# Mutating a nanobody against a FeoA-like domain

The target is the ferrous iron transporter FeoA-like domain-containing protein from Bacteroidota.

Target sequence: MSVADAKTIRLSELPTGTRAVIKEHEQTDFKLTLMEMGCIPGEPVWIEMIAPMGDPMAIQIAGYYLSIRKQDAESIWVEVTPNYPNP

Starting nanobody, numbered sequentially along the chain: QVKLEESGGGSVQTGGSLRLTCAASGRTSSTYIMGWFRQAPGKEREFVSGINVSLGLTGYADSVKGRFTISRDNAKNTVDLQMNSLKPEDTAIYYCAASLSPKFRPRPEAFDYWGQGTQVTVSS

Modelled complex:
């Protein structure tokens, strides 16, 4: 099944400012902690800023800014969401 | 069973810096999140910054991101808040807090232990 505007990419590849939703995590030693900090399936996410060396990244998640490393973002799959129409 | 003691508060001019320290003692092995909240007169206590003790992941309120840095020393059971580029709006009592839940929520009711608070005053 294909949704023309739905794209699943790694969080590390999400362009700054593009809205997405957490889809799933790769199995890592830090998966549980990332989920505990708010990165759970269905949660909206976007990248606010990326440091010049690509690490760390500041993401907006669960109502606050979380600082994560590039390897954290590489382990998280997100679904890019179309622009939300104003109701 | 966890005791938190803040230190490092004081008065500074706008643009100045302060470093707060929170020392944790007692049964600290069950503490998963440590953080800082603040309360200005007439306002609700608000989240400032938090740190996960397992991986050291850090989080910040929008109002302080880029100016404040939280860090942790595992050997000393201390958490520091380095506050740079201080503004009069940062004037508040700052509280250290600790959570027994590994799930982080940036709200006061999600935290189980609290320090007594330390005053930070930023003058123009």
């Amino acid at each position: 099944m294909s949704v023309a505007d739905a794209k699943t990419i790694r969080l590390s590849e999400l362009p700054t400012g593009t809205r997405a939703v957490i889809k799933e995590h790769e199995q890592t030693d830090f998966k549980l902690t990332l989920m505990e900090m708010g990165c759970i399936p269905g949660e909206p996410v976007w990248i606010e800023m990326i440091a010049p060396m690509g690490d760390p990244m500041a993401i907006q998640i669960a109502g606050y800014y979380l600082s994560i490393r590039k390897q954290d973002a590489e382990s998280i799959w997100v679904e890019v969401t179309p622009n939300y129409p104003n109701p | 069973q966890v005791k938190l003691e803040e230190s490092g508060g004081g008065s500074v001019q706008t643009g100045g810096s302060l470093r707060l320290t929170c020392a944790a003692s007692g049964r600290t092995s069950s503490t998963y999140i440590m953080g800082w909240f603040r309360q200005a007169p007439g306002k609700e206590r608000e989240f400032v910054s938090g740190i996960n003790v397992s991986l050291g992941l850090t989080g910040y309120a929008d109002s302080v991101k880029g100016r404040f840095t939280i860090s942790r020393d595992n050997a000393k059971n201390t958490v520091d808040l380095q506050m740079n580029s201080l503004k009069p709006e940062d004037t508040a009592i700052y509280y250290c807090a600790a959570s027994l839940s590994p799930k982080f929520r940036p709200r006061p009711e999600a935290f189980d232990y609290w320090g007594q608070g330390t005053q930070v005053t930023v003058s123009s």

All structures and outcomes described here are model predictions, and none has been checked by experiment.

## The CDR2 and CDR3 loops at the target helix

The first variant, S54R, was a much poorer predicted binder than its parent, the starting nanobody. Ser54, in the binder's CDR2, only grazed Thr33 on a target helix, and with arginine there the complex could no longer be modelled with confidence. A long, charged side chain may be hard to accommodate so close to the helix.

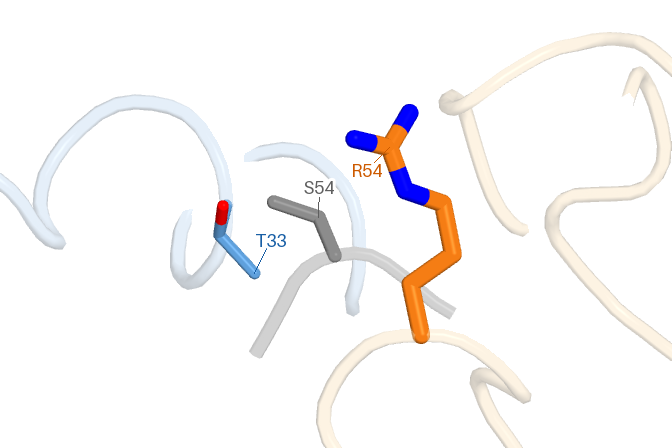
S54R beside target Thr33, with the old side chain in gray, the new one in orange and target residues in blue. The close-ups each come from a single predicted structure, whose polar contacts are dashed; the discussion ignores those that don't recur across predictions.

With P102G, in CDR3, predicted affinity fell sharply. The binder's Pro102 had rested against Glu36 on the same helix, whereas the glycine variant had no reliable pose. Proline restricts the backbone and glycine frees it, so the mutation probably cost both a packing surface and some of the loop's shape.

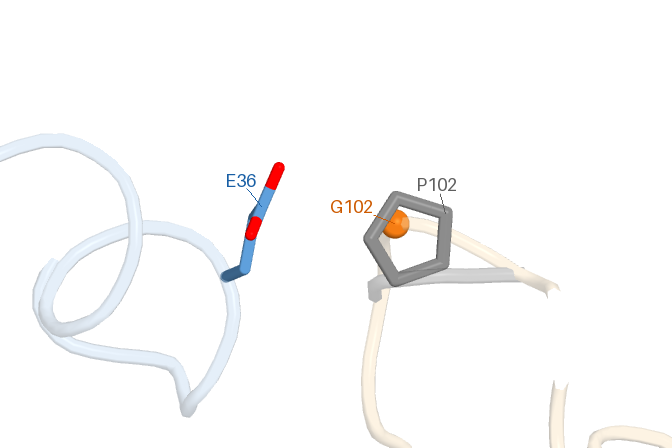
P102G next to target Glu36.

N52Y ranked far worse than the parent. The binder's Asn52, in CDR2, lay against the target's Met37, and no convincing complex emerged with tyrosine. Aromatic rings often pair well with methionine, but this spot may suit only the size and shape of the compact asparagine.

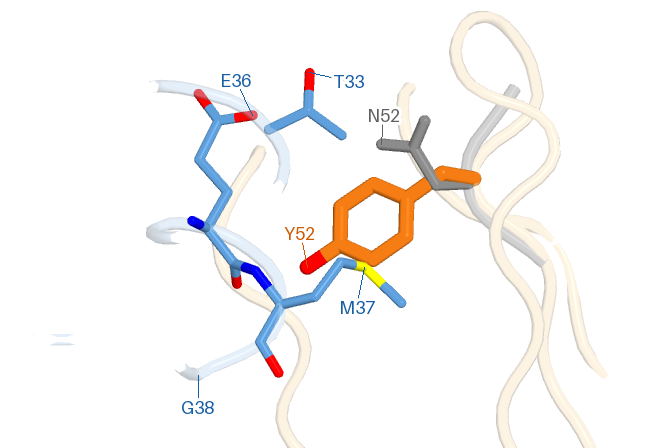
N52Y laid onto the parent's pose, with target Thr33, Glu36, Met37 and Gly38.

Predicted affinity dropped with L55F. Leu55 of CDR2 packed against the target's Phe30 and Thr33, where a loop leads into the helix. Phenylalanine kept the position hydrophobic but left the binding mode uncertain, suggesting that the side chain's shape mattered as well as its greasiness.

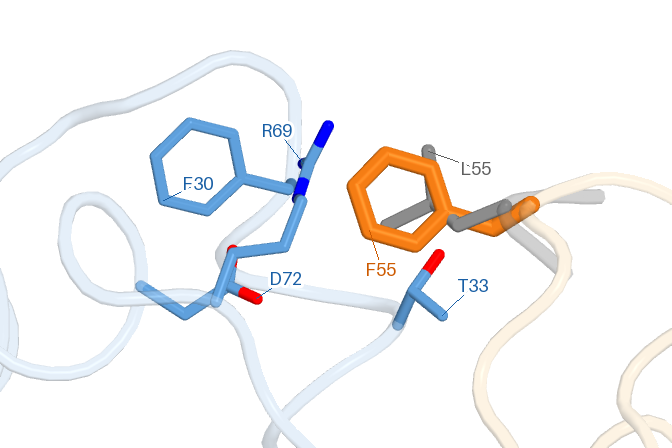
L55F among target Phe30, Thr33, Arg69 and Asp72.

## CDR2 along the target strand

G59N made a much poorer predicted binder. The binder's Gly59 skimmed the target strand at Tyr64, Tyr65 and Leu66, and the asparagine variant could not be placed reliably. Its neighbours in the parent, Thr58 and Tyr60, formed backbone-to-backbone hydrogen bonds with the target's Ser67 and Tyr65, respectively. Chains paired this closely may leave no room for a side chain at 59.

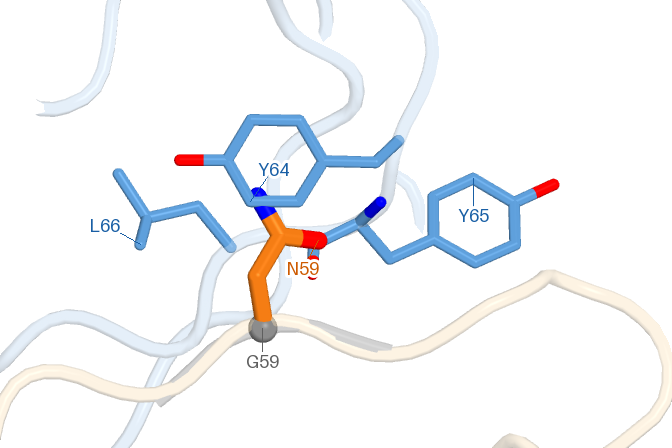
G59N superimposed on the parent's pose, alongside target Tyr64, Tyr65 and Leu66.

L57I also ranked far worse. Leu57 of CDR2 lay between the target's helix and strand, brushing Thr33, Leu34, Met37, Leu66, Ser67 and Asp72 without packing firmly on any of them. Isoleucine gave no trustworthy pose. It is the same size as leucine but branches nearer the backbone, which may have put bulk at the entrance to this pocket instead of inside it.

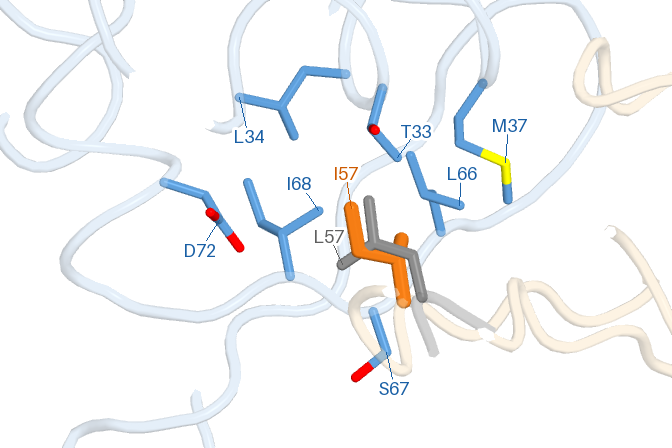
L57I surrounded by target Thr33, Leu34, Met37, Leu66, Ser67, Ile68 and Asp72.

Predicted affinity fell steeply with G59D. Like asparagine, aspartate replaced glycine's light contact with target residues Tyr64 to Leu66 and left no dependable model of the complex. Burying a charge could be costly, but the neutral amide had fared badly too, so lack of space is the simpler explanation for both.

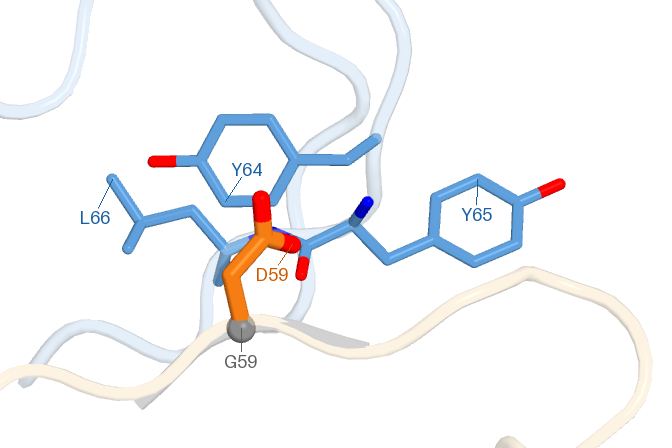
G59D overlaid on the parent's pose, facing target Tyr64, Tyr65 and Leu66.

T58S ranked about level with the parent and was not kept. Serine preserved the backbone hydrogen bond from binder position 58 to the target's Ser67, and the binder's Leu57 now packed against Leu34 and Met37, with no net gain. Threonine's methyl group appeared dispensable, as one might expect where the main chain makes the contact.

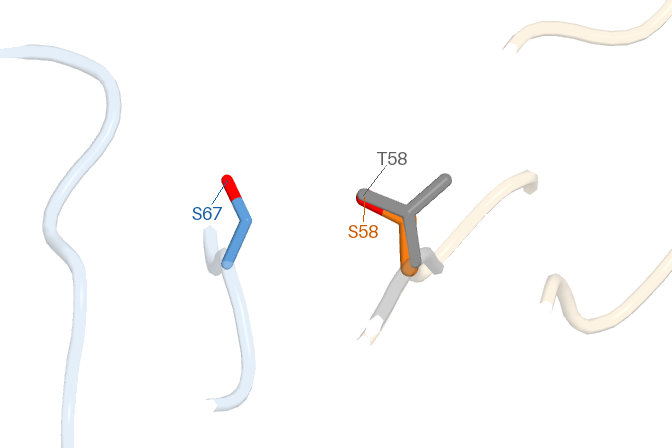
T58S opposite target Ser67.

T58Q was a better predicted binder and became the new parent. Glutamine made the same backbone hydrogen bond to the target's Ser67 as threonine and serine had, and added no other steady contact. The contacts therefore leave the gain unexplained, although they show that the strand pairing tolerated quite different polar side chains.

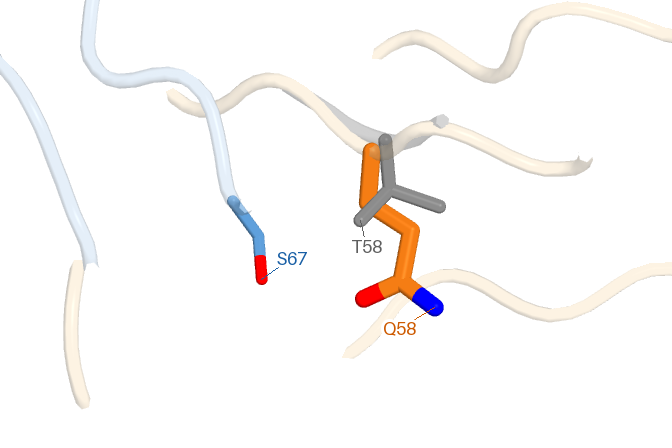
T58Q opposite target Ser67.

## Around Met37 and the pocket beside it

On the Gln58 parent, N52I ranked far worse. Asn52's packing against the target's Met37 gave way to an uncertain pose, even though isoleucine is close in size and should be a natural partner for methionine. Together with the tyrosine result, this hints that asparagine's particular shape or its polar amide was needed, perhaps to organize CDR2.

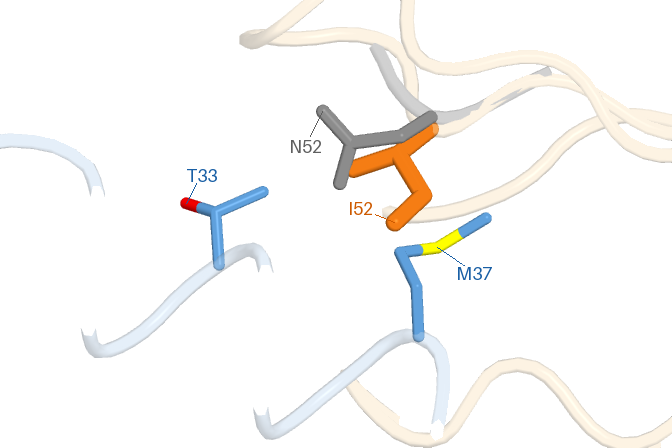
N52I placed on the parent's pose, near target Thr33 and Met37.

With L57Y, predicted affinity rose sharply, and the mutation was carried forward alongside T58Q. Where leucine had made only glancing contacts, the binder's Tyr57 packed against the target's Thr33, Leu34, Met37, Ile68 and Asp72 and formed hydrogen bonds to Arg69 and Asp72. Tyrosine seems well matched to a pocket that is partly greasy and partly polar. Its ring can fill space that neither leucine nor isoleucine would reach, while its hydroxyl can engage polar groups.

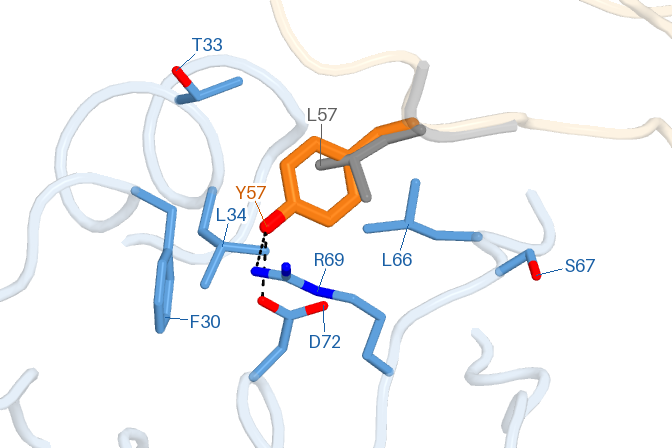
L57Y with target Phe30, Thr33, Leu34, Leu66, Ser67, Arg69 and Asp72.

F104K, in CDR3, was a much poorer predicted binder than this new parent. The binder's Phe104 had packed against the target's Met37 and Tyr64 and made a backbone hydrogen bond with Glu36. Lysine lost all of these and lay against Ile40 instead, while the binder's Ile33 picked up packing on Met37. A flexible, charged chain was apparently no substitute for a nonpolar ring bridging the helix and strand.

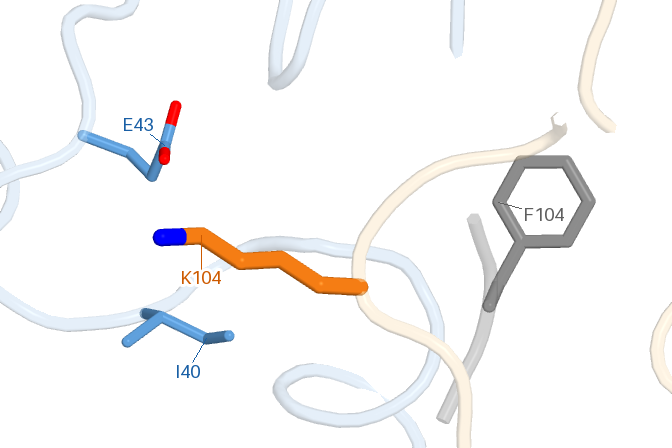
F104K near target Ile40 and Glu43, with the parent laid onto the variant's pose.

Y57R sent predicted affinity far down. The packing and hydrogen bonds of the binder's Tyr57 were replaced by a complex too uncertain to interpret. Arginine might in principle pair with the target's Asp72, but it would also bring a positive charge close to Arg69 and the nonpolar Leu34 and Met37. Length and hydrogen bonding alone did not seem to satisfy the pocket.

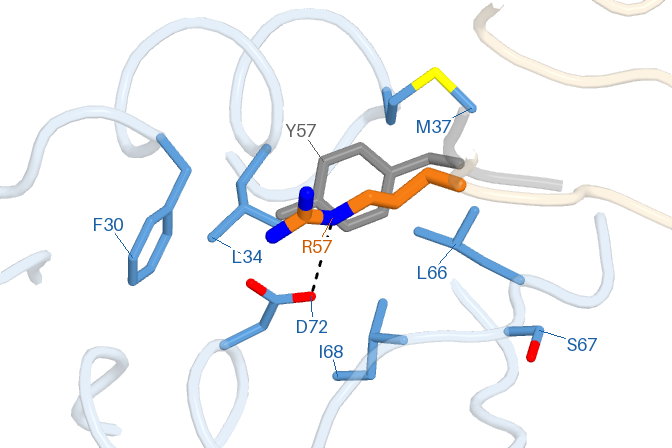
Y57R among target Phe30, Leu34, Met37, Leu66, Ser67, Ile68 and Asp72.

## Packing at either side of the pocket

P106L left predicted affinity essentially unchanged, and the parent stayed as it was. At this CDR3 position, proline and leucine both packed against the target's Tyr64. The aromatic ring seemed content with either nonpolar partner, and proline's rigidity was evidently not essential here.

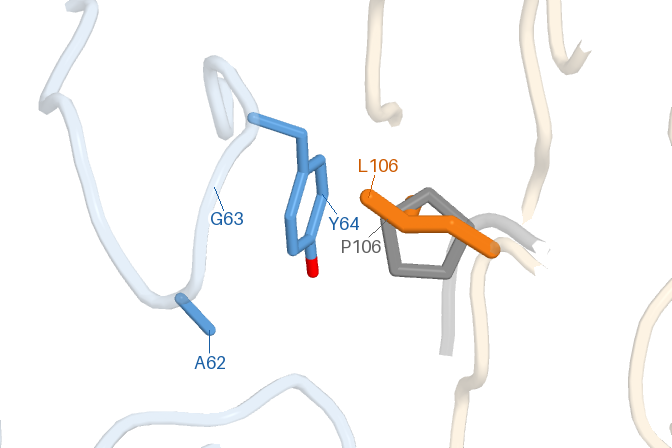
P106L beside target Ala62, Gly63 and Tyr64.

L55I ranked far worse than the parent. Isoleucine still packed against the target's Phe30 and Thr33, just as the binder's Leu55 had, so the contacts do not account for the loss. With phenylalanine also disfavored, the position may need leucine's exact shape, either for the fit or for the conformation of CDR2.

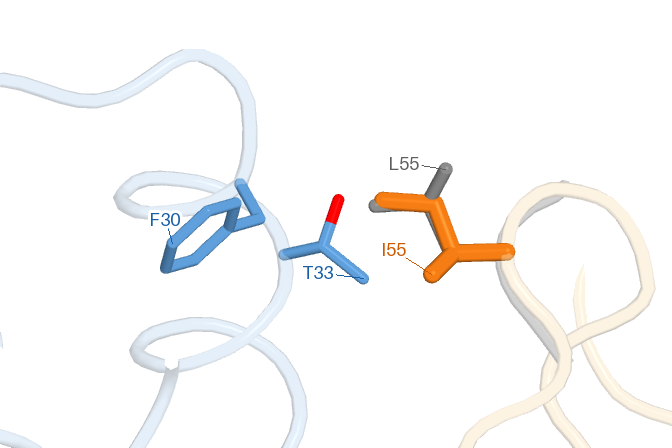
L55I against target Phe30 and Thr33.

V53L raised predicted affinity and joined T58Q and L57Y in the parent. Neither valine nor leucine at this CDR2 position made a steady contact with the target. Any benefit was presumably indirect, perhaps through packing within the nanobody that supported the loop, but the interface itself offered no explanation.

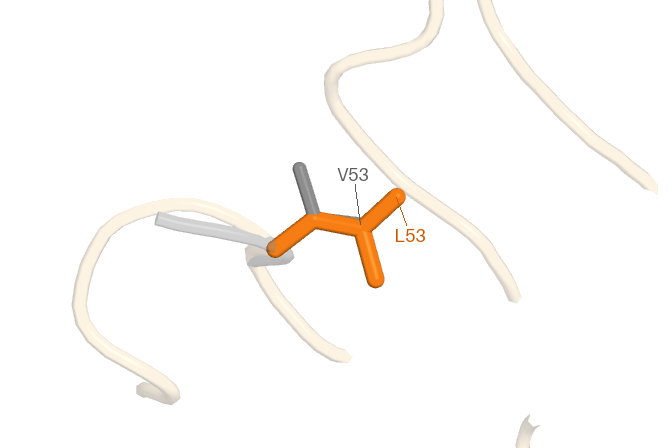
V53L, with no target residue close enough to be drawn.

I33L, in the binder's CDR1, ranked much the same as the parent and was not adopted. Both side chains just brushed the target's Met37. Exchanging these isomers had been costly at binder positions 55 and 57, but this more marginal position seemed indifferent to where the branch lay.

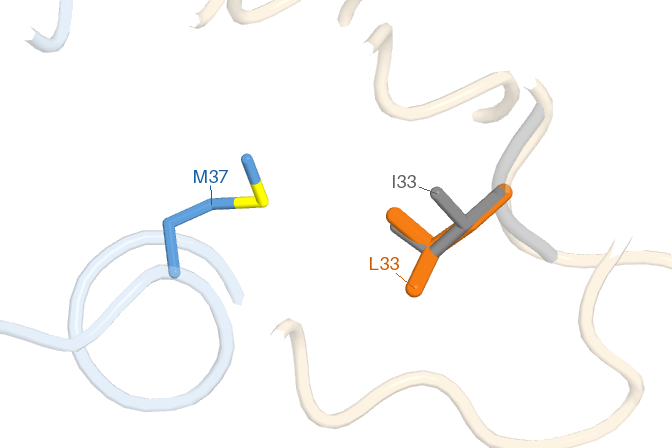
I33L near target Met37.

## Aromatic side chains at the interface

Y57S was a far poorer predicted binder. Serine kept a hydroxyl at binder position 57, but without tyrosine's ring the model found no clear pose. So short a side chain could hardly pack against the target's Leu34, Met37 and Ile68 while also reaching Arg69 and Asp72. Across the five residues seen here, the results suggest that the pocket favored ring and hydroxyl together.

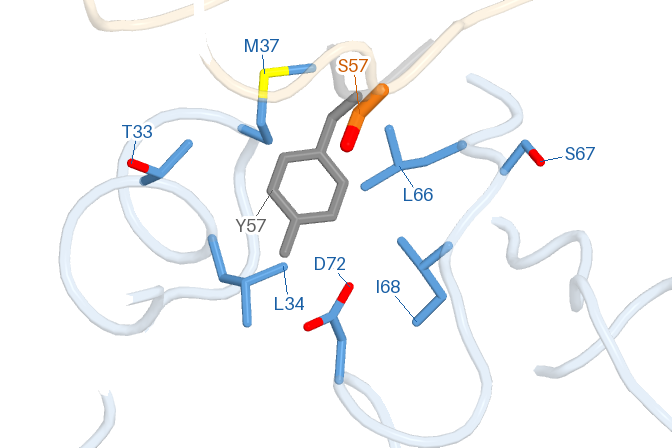
Y57S with target Thr33, Leu34, Met37, Leu66, Ser67, Ile68 and Asp72.

Predicted affinity fell a long way with F104Y. Tyrosine retained the binder's backbone hydrogen bond to the target's Glu36 and its packing on Met37 and Tyr64, so the contacts give no clear reason. The added hydroxyl may have been crowded or buried without a partner. That would agree with the lysine result, since both mutations brought a polar group to a seemingly nonpolar site.

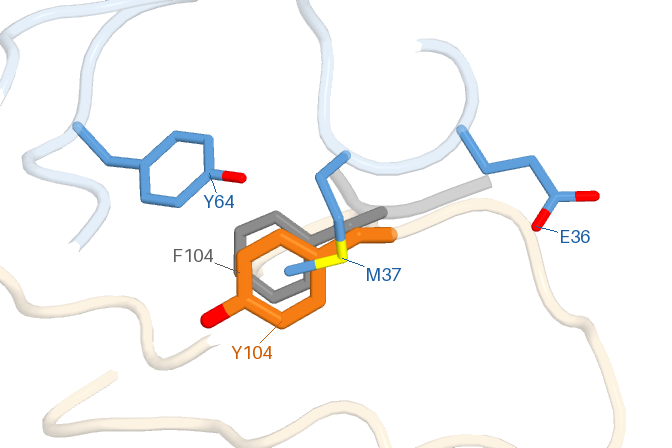
F104Y beside target Glu36, Met37 and Tyr64.

## The whole interface and what the target wants

The best design carried V53L, L57Y and T58Q. It ranked far better than the starting nanobody, and its interface was predicted with confidence.

Final sequence: QVKLEESGGGSVQTGGSLRLTCAASGRTSSTYIMGWFRQAPGKEREFVSGINLSLGYQGYADSVKGRFTISRDNAKNTVDLQMNSLKPEDTAIYYCAASLSPKFRPRPEAFDYWGQGTQVTVSS

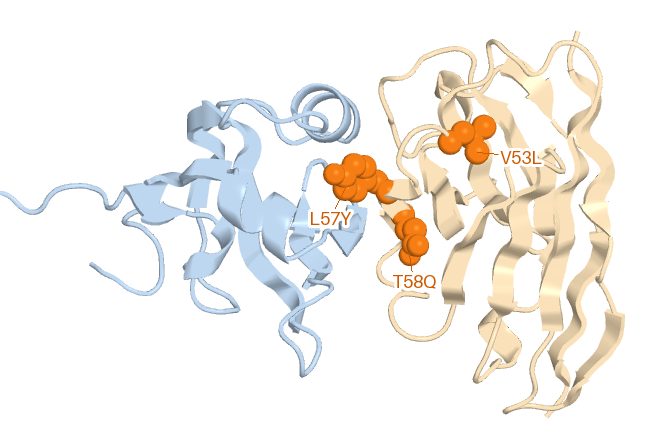
The final complex, with the target in pale blue, the binder in pale orange and the side chains that differ from the start as orange spheres.

The predictions favor a binder that holds the target's helix and strand together and fills the pocket between them. Tyrosine at binder position 57 gave the largest gain, combining packing around the target's Leu34, Met37 and Ile68 with hydrogen bonds to Arg69 and Asp72. Leucine, isoleucine, arginine and serine all did much worse.

Along the helix, the predictions favor close fits: the binder's Asn52 against Met37, Leu55 against Phe30 and Thr33, Pro102 against Glu36, and an unsubstituted Phe104 ring spanning Met37 and Tyr64. Binder position 54 preferred serine to arginine.

Along the strand, they favor backbone pairing through binder positions 58 and 60, with glycine between them and glutamine as the best residue tried at 58. The binder's framework also contributed, with Phe47 on the target's Tyr64, Asp62 and Lys65 on Tyr65, and a salt bridge from Lys65 to Glu48, though none of these was mutated. Leucine was preferred to valine at binder position 53, away from the target, while positions 33 and 106 each accepted a nonpolar alternative.

The changes to avoid, on these predictions, are a side chain at binder position 59, bulky or hydrophobic replacements at 52, glycine at 102 and polar groups at 104. Even conservative swaps call for caution, since isoleucine for Leu55 and tyrosine for Phe104 kept the same target partners yet sharply lowered predicted affinity.